Tuning a minibinder against MinC

A cysteine, set among leucines and alanines on a helical surface, is the most distinctive residue of this site on MinC, the septum formation inhibitor from an unclassified Lachnospiraceae bacterium. Every structure and outcome described here is computed, with each effect judged from a predicted interface and none measured.

The target sequence is: MTEDVMIKSYSHGLLLVLNPKSPIEDVLTTICRKFAQGREFFGSADLVLSIEGRKLSDEETDAVVQAIELNSDVHISLISLNDKMWDTRAIGQKERFYFDKAAENAKIIPRSLHSAEKVVSDTGVLILGDVPEDATVEADGNLIVTGIIRGHVLAGATIGESAYILAGGIEDAEVTIYKTSEAFRIKKKKRLLSNENEMILVQLIDGQLSCKAYEQEIL

The starting binder, 87 residues long, is: MFIIFSFNGFRFASDDGASFFSNAEFERFFIRFLKRRLRVIRLFLKVLDSKGDDSDRDRKRLIRRLKRMQRQFIIIIAFLEKLLRQD

Backbone model:
């Protein structure tokens, strides 16, 4: 009767029934808590998310997905909203626009890579997480990694020497731009973690890999 | 060869073969994606700060993680916007 969120798990999906009278803040807090507490129960899976009980803005819907993915090992592959004609069509049109654009020019992986995972893309790649020691990334275009690169990464296989790698950090990794490789030991990320205002930019300059800190300019 | 895209849990594949890549198109898509994610992070931080229980260590760890992501996204967006202005 007064629960903020009810969760039902199906073989290929999750259904969230959201209390329309609860503040969205309470709904989001409850989602975070239930998925963190149920991490072993939900496991690692790619699931379709259905949301019922209230209408959500785009930002609210994104927050629900992020609450699930940040607090569990679940990845939400598709979103289906309560009114299948209205909500599914609106989501489909919006997601089709993003998918069409990204499918032409980029790959987005909104998680850390798994152990021994290999990513090969004929585009640029954005990873929202870490590249672990035994993982490999090979991008024809540019590479952006928000976490720490510890594996083997290649950017610019097709676009060549103009490619860049932007990372949260690089620790004992093999890094390649085009055909120039270097084994990197980067400790700047650890020193900058207390500040967290810098990222590591790797570029190929005059045939040599340049590794430098990049930070937002102060006004 | 397949191009795999995932946005907020959506995945699909294309068997589109060789394609021409534009750095500007790459940068515009990532800026858009990251700005949307940044708005969601700000909502989460507002929600988590309003609960006010300083003894909740899981809440504090999540807040620190979200603030780190927020700072990183701001940096990446600024980097990409600077690249677009140079062209």
């Amino acid at each position: 009767m007064t629960e903020d969120v009810m969760i039902k798990s199906y073989s290929h999906g999750l259904l969230l029934v959201l209390n329309p009278k609860s503040p969205i803040e309470d709904v989001l807090t409850t989602i975070c808590r239930k998925f963190a507490q149920g991490r072993e129960f939900f496991g690692s899976a790619d699931l379709v998310l259905s949301i019922e009980g209230r209408k959500l803005s785009d930002e609210e819907t994104d927050a629900v997905v992020q609450a699930i993915e940040l607090n569990s090992d679940v990845h939400i592959s598709l979103i289906s909203l309560n009114d299948k004609m209205w909500d599914t069509r609106a989501i489909g049109q919006k997601e089709r626009f993003y998918f069409d654009k990204a499918a032409e020019n980029a790959k987005i992986i909104p998680r850390s890579l798994h152990s021994a995972e290999k990513v090969v893309s004929d585009t640029g790649v954005l990873i929202l997480g870490d590249v672990p020691e035994d993982a490999t990334v090979e991008a024809d275009g540019n590479l952006i990694v928000t976490g720490i690169i510890r594996g083997h990464v290649l950017a610019g296989a097709t676009i060549g020497e103009s490619a860049y790698i932007l990372a949260g950090g690089i620790e004992d990794a093999e890094v390649t731009i085009y055909k120039t490789s270097e084994a990197f030991r980067i400790k700047k990320k650890k020193r900058l973690l207390s500040n967290e205002n810098e990222m590591i930019l790797v570029q190929l300059i005059d045939g040599q890999l340049s590794c430098k800190a990049y930070e937002q300019e102060i006004l | 060869m397949f191009i795999i895209f995932s946005f907020n849990g959506f995945r699909f594949a294309s068997d589109d073969g060789a394609s021409f890549f534009s750095n500007a198109e790459f940068e515009r898509f990532f800026i858009r994606f990251l700005k949307r994610r940044l708005r969601v992070i700000r909502l989460f931080l507002k929600v988590l700060d309003s609960k006010g229980d300083d003894s909740d260590r899981d809440r504090k760890r999540l807040i620190r993680r979200l603030k780190r992501m927020q700072r990183q996204f701001i940096i990446i967006i600024a980097f990409l916007e600077k690249l677009l202005r140079q062209d």

The binder's first helix runs from the target's strand residues Val125 and Leu126 to an acidic helical patch and the greasy surface around Cys32. Its second helix lies over the target's Ile144, Leu166, Met199 and Tyr214. Mutations always refer to the binder, and each mutant is built on the current lead and compared with it.

The first mutant is F7P/Q72R, and the predicted call is enhanced binding. Binder loop residue 7 leaves the target's Phe99 and, as proline, only grazes the surface. In the second helix, Arg72 keeps the glutamine's hydrogen bond to the target's Thr146 backbone and its contact with Met199, and now reaches Gly168. Arginine's length may suit this spot, though the binder also repositions and neither mutation is isolated. This becomes the current lead.

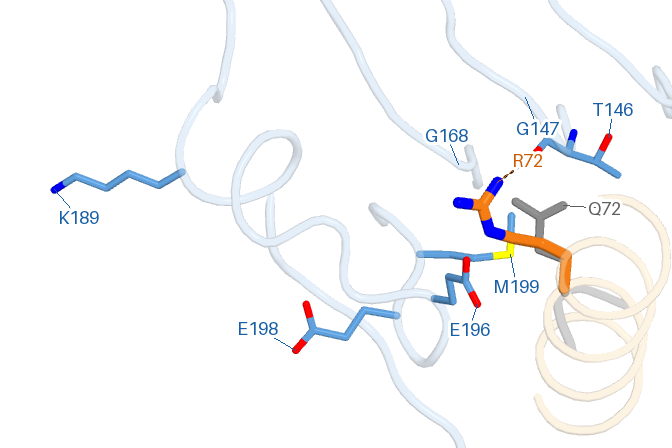
Q72R near the target's Thr146, Gly168 and Met199, with the old side chain gray, the new one orange and target residues blue. Only one of the repeated predictions is pictured each time, with dashes for its possible hydrogen bonds; the discussion ignores those that don't recur across predictions.

When N8T/V40G is modeled, the complex is essentially unaffected. Binder loop residue 8 loses its hydrogen bond to the target's Arg111, and Gly40 in the first helix only skims Asp62, Ala63 and Gln66, where valine rested. New contacts along the binder's second helix may compensate. The lead stays.

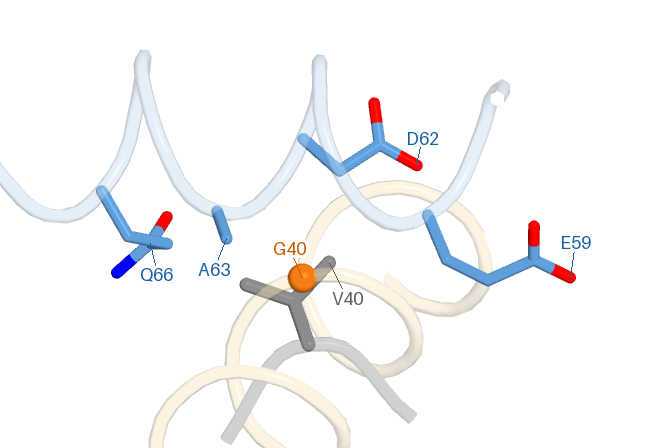
V40G beside the target's Glu59, Asp62, Ala63 and Gln66.

When you put R11D/I41Y/K51T into the binder, predicted affinity roughly holds. Binder loop residues 11 and 51 give up salt bridges to the target's Asp122 and Asp26, while the bulkier Tyr41 settles against the target's Gln66. Removing Arg11 also relieves a like-charge approach to the target's Lys107, so gains and losses plausibly cancel. Nothing is carried forward.

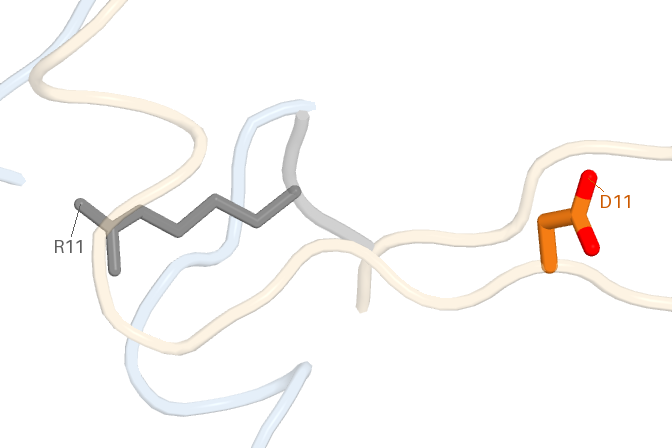
R11D, with the old binder laid onto the new pose and no target residue close enough to draw.

In the R36F/V40G mutant, predicted recognition of the target improves over the current lead. Phe36 in the first helix forfeits arginine's salt bridges to the target's Asp58 and Asp62 but lies against both, and Gly40 again makes little contact. As the binder shifts, its Arg37 takes over the bridge to Asp62 and its Leu43 meets Glu59 and Glu60. Perhaps the ring and the small glycine together seat the helix better. Both are kept in the new lead.

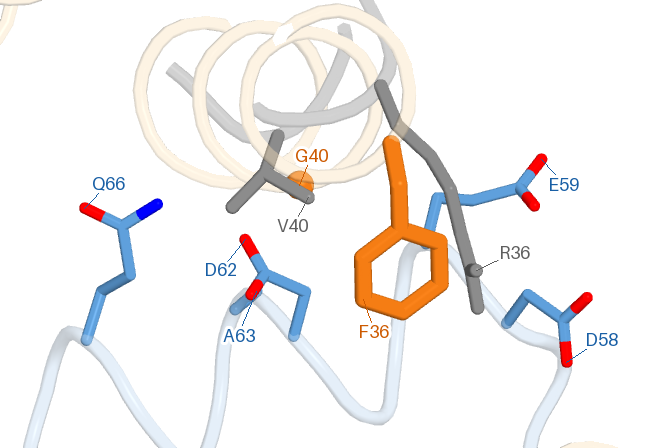
R36F and V40G beside the target's Asp58, Glu59, Asp62 and Ala63.

Per the model, I3Y/L43I/L62K probably boosts affinity. Binder residue 3 loses its backbone hydrogen bond to the target's Ser77 and its contacts with Leu78 and Phe99. Ile43 in the first helix exchanges the target's Glu60 for Leu28, a more natural partner for a hydrocarbon. Lys62 in the second helix trades contact with the target's Leu70 for a hydrogen bond to Asn71, while binder Phe44 picks up Leu70. The credit cannot be divided, and all three enter the lead.

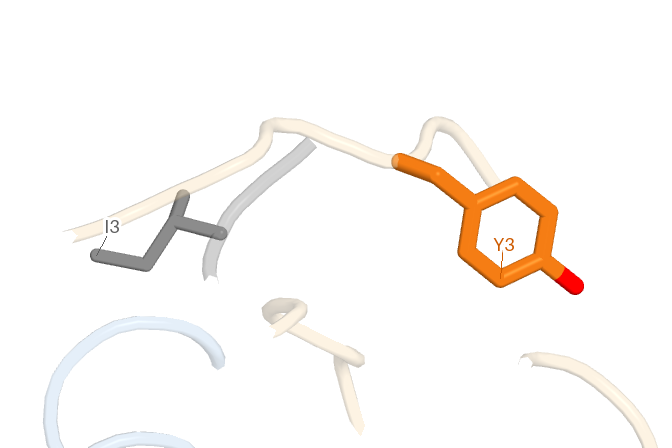
I3Y, with the old binder laid onto the new pose and no target residue within drawing range.

With N8T/V47T/K62N, the modeled complex seems more loosely bound. Binder residue 8 remains marginal, Asn62 still hydrogen-bonds to the target's Asn71, and Thr47 in the first helix touches the target's Glu25 and Leu28 just as valine does. The contacts do not explain the drop, although a hydroxyl beside leucine may be unwelcome. The lead is unchanged.

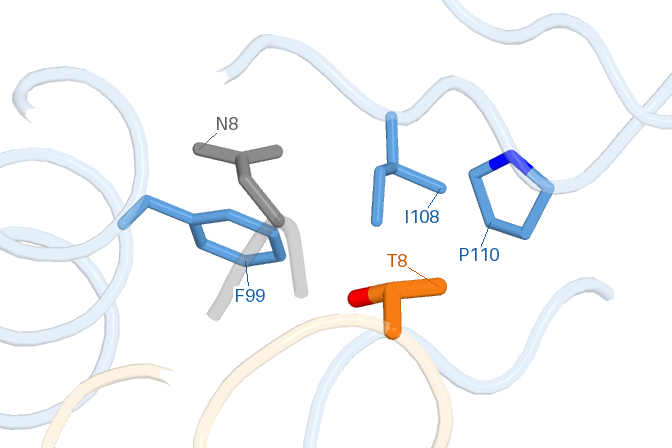
N8T near the target's Phe99, Ile108 and Pro110, with the old binder laid onto the new pose.

For V47T/S50R, the prediction is reduced binding. Binder Thr47 again keeps valine's partners, and Arg50, replacing a serine with no lasting contact, forms a salt bridge to the target's Glu25. Binder Arg68 meanwhile leaves the target's Glu196. Both mutants carrying V47T fall behind, which hints that this position prefers a nonpolar side chain without proving it. Neither mutation is kept.

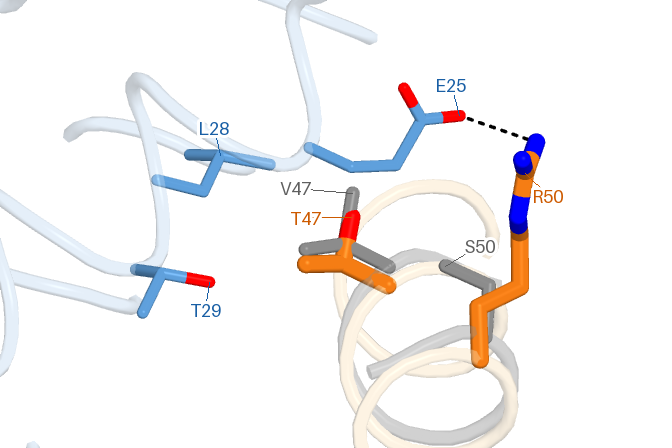
V47T and S50R facing the target's Glu25, Leu28 and Thr29.

Modeling L34F/R37K gives a greatly destabilized complex. In the first helix, Lys37 preserves the salt bridge to the target's Asp62, and Phe34 adds Leu128 to leucine's contact with Leu126. Nearby, however, binder Phe26, Glu27 and Phe30 lose the target's Thr123, Tyr164 and Val125, respectively. The larger ring may push the helix out of place, though the lysine could contribute. The lead stands.

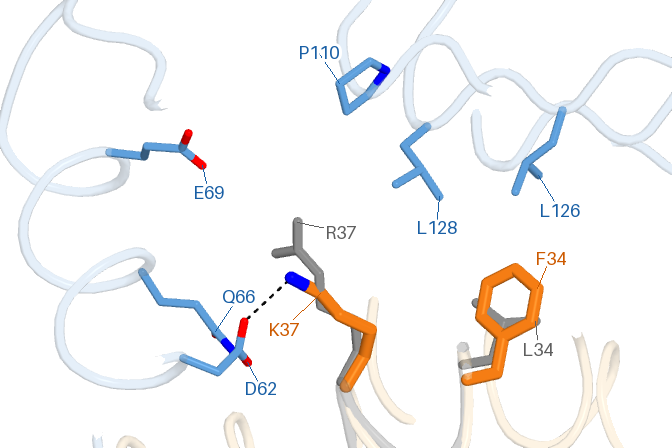
L34F and R37K near the target's Leu126, Leu128 and Asp62.

Put R11S/F44L into the binder, and expected affinity stays about level. Binder residue 11 goes from no lasting contact to brushing the target's Ala102. Leu44 in the first helix keeps the target's Gln66 and Ala67 but falls short of Cys32 and Leu70, which phenylalanine reaches. New hydrogen bonds from binder Arg37 and Arg72 may offset that. The lead keeps its phenylalanine.

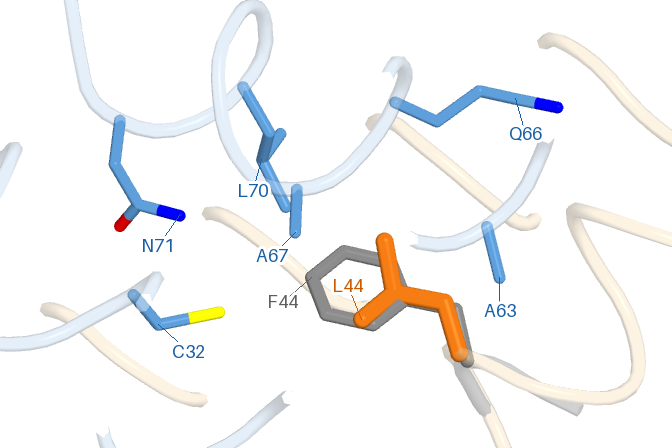
F44L among the target's Cys32, Gln66, Ala67 and Leu70.

In the S6A/R72E mutant, computed recognition is far poorer than in the current lead. Binder loop residue 6 has no stable partner either way. Arg72 lies against the target's Gly168 and Met199 and hydrogen-bonds to the Glu198 backbone, whereas Glu72 merely grazes Thr146. Glutamate is shorter, cannot donate that bond and brings negative charge toward the target's Glu196 and Glu198, making it the likelier cause. The mutant is dropped.

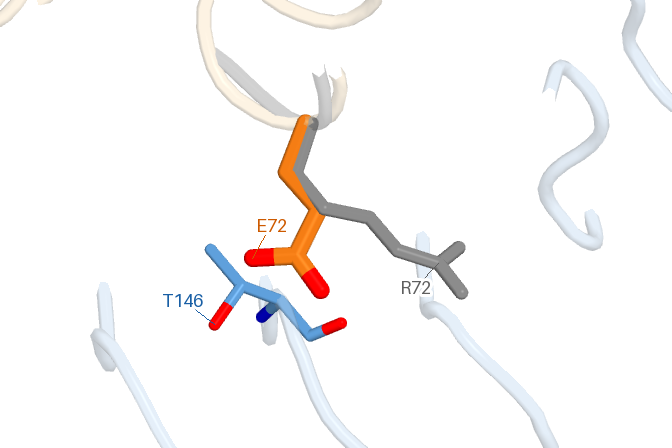
R72E near the target's Thr146, with the old binder laid onto the new pose.

The model suggests that L34I/I75A sharply lowers affinity. Binder Ile34 retains leucine's contact with the target's Leu126. In the second helix, Ile75 fills the space bounded by the target's Asn197, Glu198, Met199 and Tyr214, and alanine hardly reaches it. Lost hydrophobic burial is a reasonable explanation, but both substitutions at binder position 34 occur in much weaker predictions, so L34I may share the blame. Neither is retained.

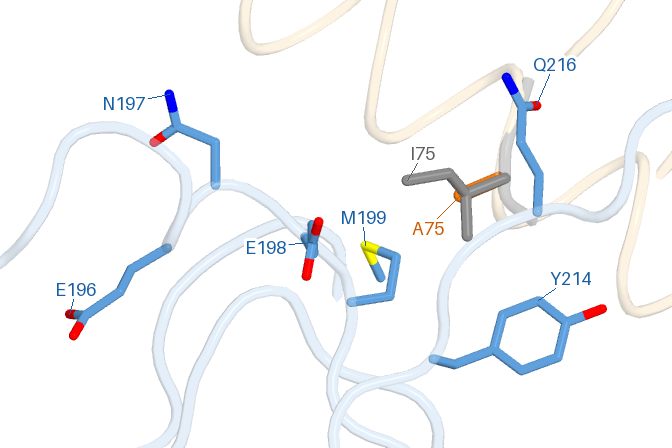
I75A opposite the target's Asn197, Glu198, Met199 and Tyr214.

With I4E/R39I, the predicted complex appears less tightly bound. Binder residue 4 loses its hydrophobic contact with the target's Phe99 on becoming charged. Ile39 in the first helix still touches the target's Glu59 but cannot form arginine's salt bridge. Either loss could matter, and the lead stays.

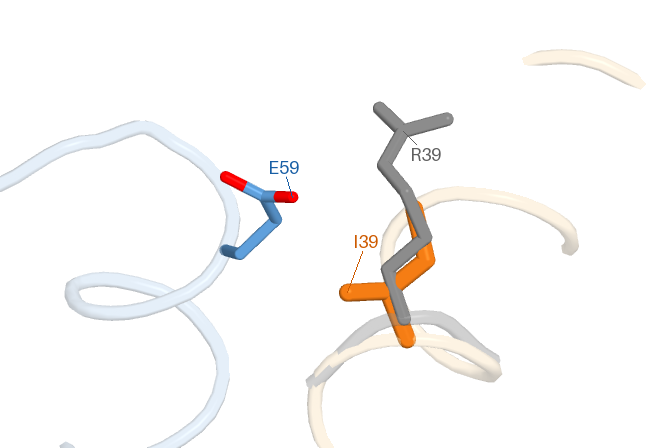
R39I beside the target's Glu59.

Next is N8T/F10V/I74K, for which the predicted call is stronger binding. Binder loop residues 8 and 10 both leave the target's Ile108, and second-helix residue 74 only brushes Gln216 as either isoleucine or lysine. The gains lie in the first helix, where binder Arg32, Phe33 and Arg37 meet the target's Glu59, Asp62 and Gln66, respectively. The mutated residues' own contacts do not explain the improvement, so it may be indirect. This becomes the current lead.

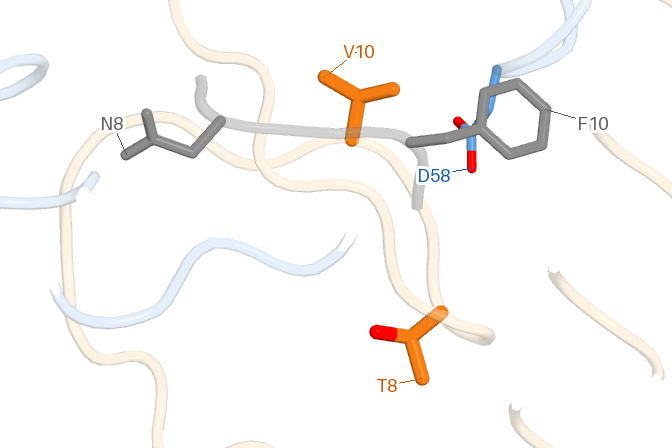
N8T and F10V with the target's Asp58, the old binder laid onto the new pose.

When F12Y/S19T is modeled, the complex is destabilized. Neither binder loop position holds a lasting target contact before or after. The binder nevertheless shifts, and its Arg32 and Phe33 leave the target's Glu59 while its Arg39 takes up the salt bridge. Why such conservative changes do this is unclear. The lead is retained.

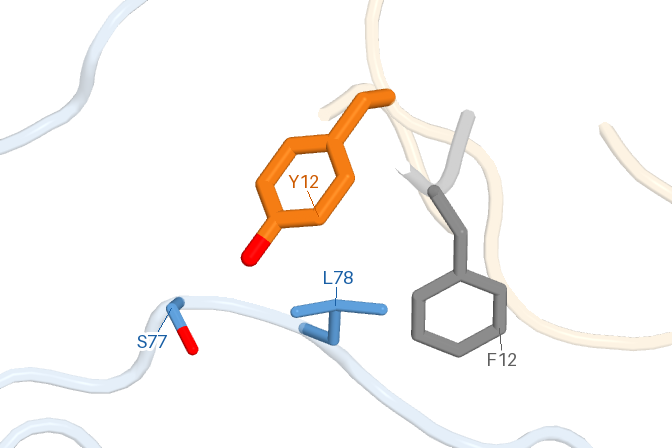
F12Y near the target's Ser77 and Leu78.

When you introduce F33H/D53N/R72N, predicted affinity falls steeply. The mutant has no reliable placement on the target, so its contacts cannot be read. In the lead, binder Phe33 lies against the target's Glu59, Asp62 and Ile108, Arg72 engages Thr146, Gly168 and Met199, and binder Asp53 has no regular partner. Smaller polar replacements at 33 and 72 plausibly weaken both helices at once. The mutant is discarded.

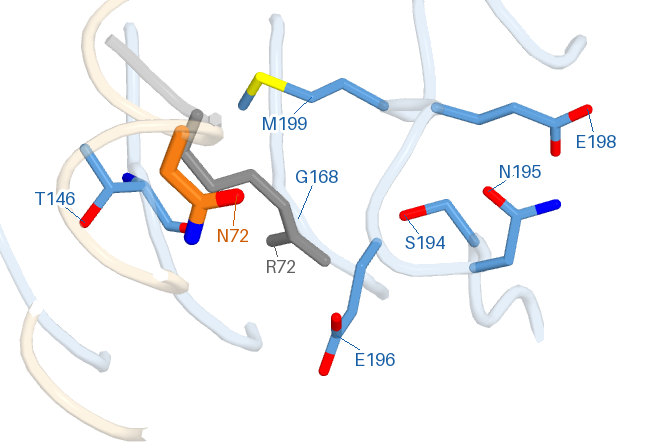
R72N near the target's Thr146, Gly168 and Met199, with the mutant laid onto the earlier design's pose.

The best design overall carries I3Y/F7P/N8T/F10V/R36F/V40G/L43I/L62K/Q72R/I74K. It is predicted to bind far better than the start, with a confidently modeled interface.

Its sequence is: MFYIFSPTGVRFASDDGASFFSNAEFERFFIRFLKFRLRGIRIFLKVLDSKGDDSDRDRKRKIRRLKRMQRRFKIIIAFLEKLLRQD

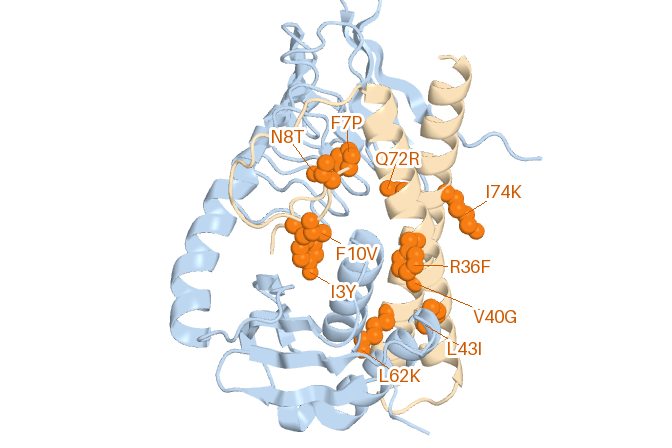
The final complex, with the target pale blue, the binder pale orange and side chains that differ from the start as orange spheres.

The predictions favor two helices with well-fitted hydrophobic faces. On the first, binder Phe26, Phe29, Phe30, Phe33 and Leu34 cover the target's surface around Ile108 and Leu126, while Ile43, Phe44 and Val47 cover Leu28, Cys32 and Leu70. Between these groups, binder Phe36 with Gly40 suits the acidic patch, with Arg32, Arg37 and Arg39 pairing with the target's Glu59, Asp62 and Glu25.

On the second helix, the models favor a long hydrogen-bond donor, arginine, at binder position 72, and substantial nonpolar side chains at 73, 75, 76 and 79 over the target's Leu128, Met199, Ile144 and Tyr214. Several of these positions are never varied, so their importance is inferred from contacts alone.

Judging from combined mutations, the predictions disfavor glutamate or asparagine at binder position 72, alanine at 75, histidine at 33, threonine at 47 and replacing Leu34. The binder's early loop can shed contacts in mutants that improve, yet even mild changes there can lower predicted binding.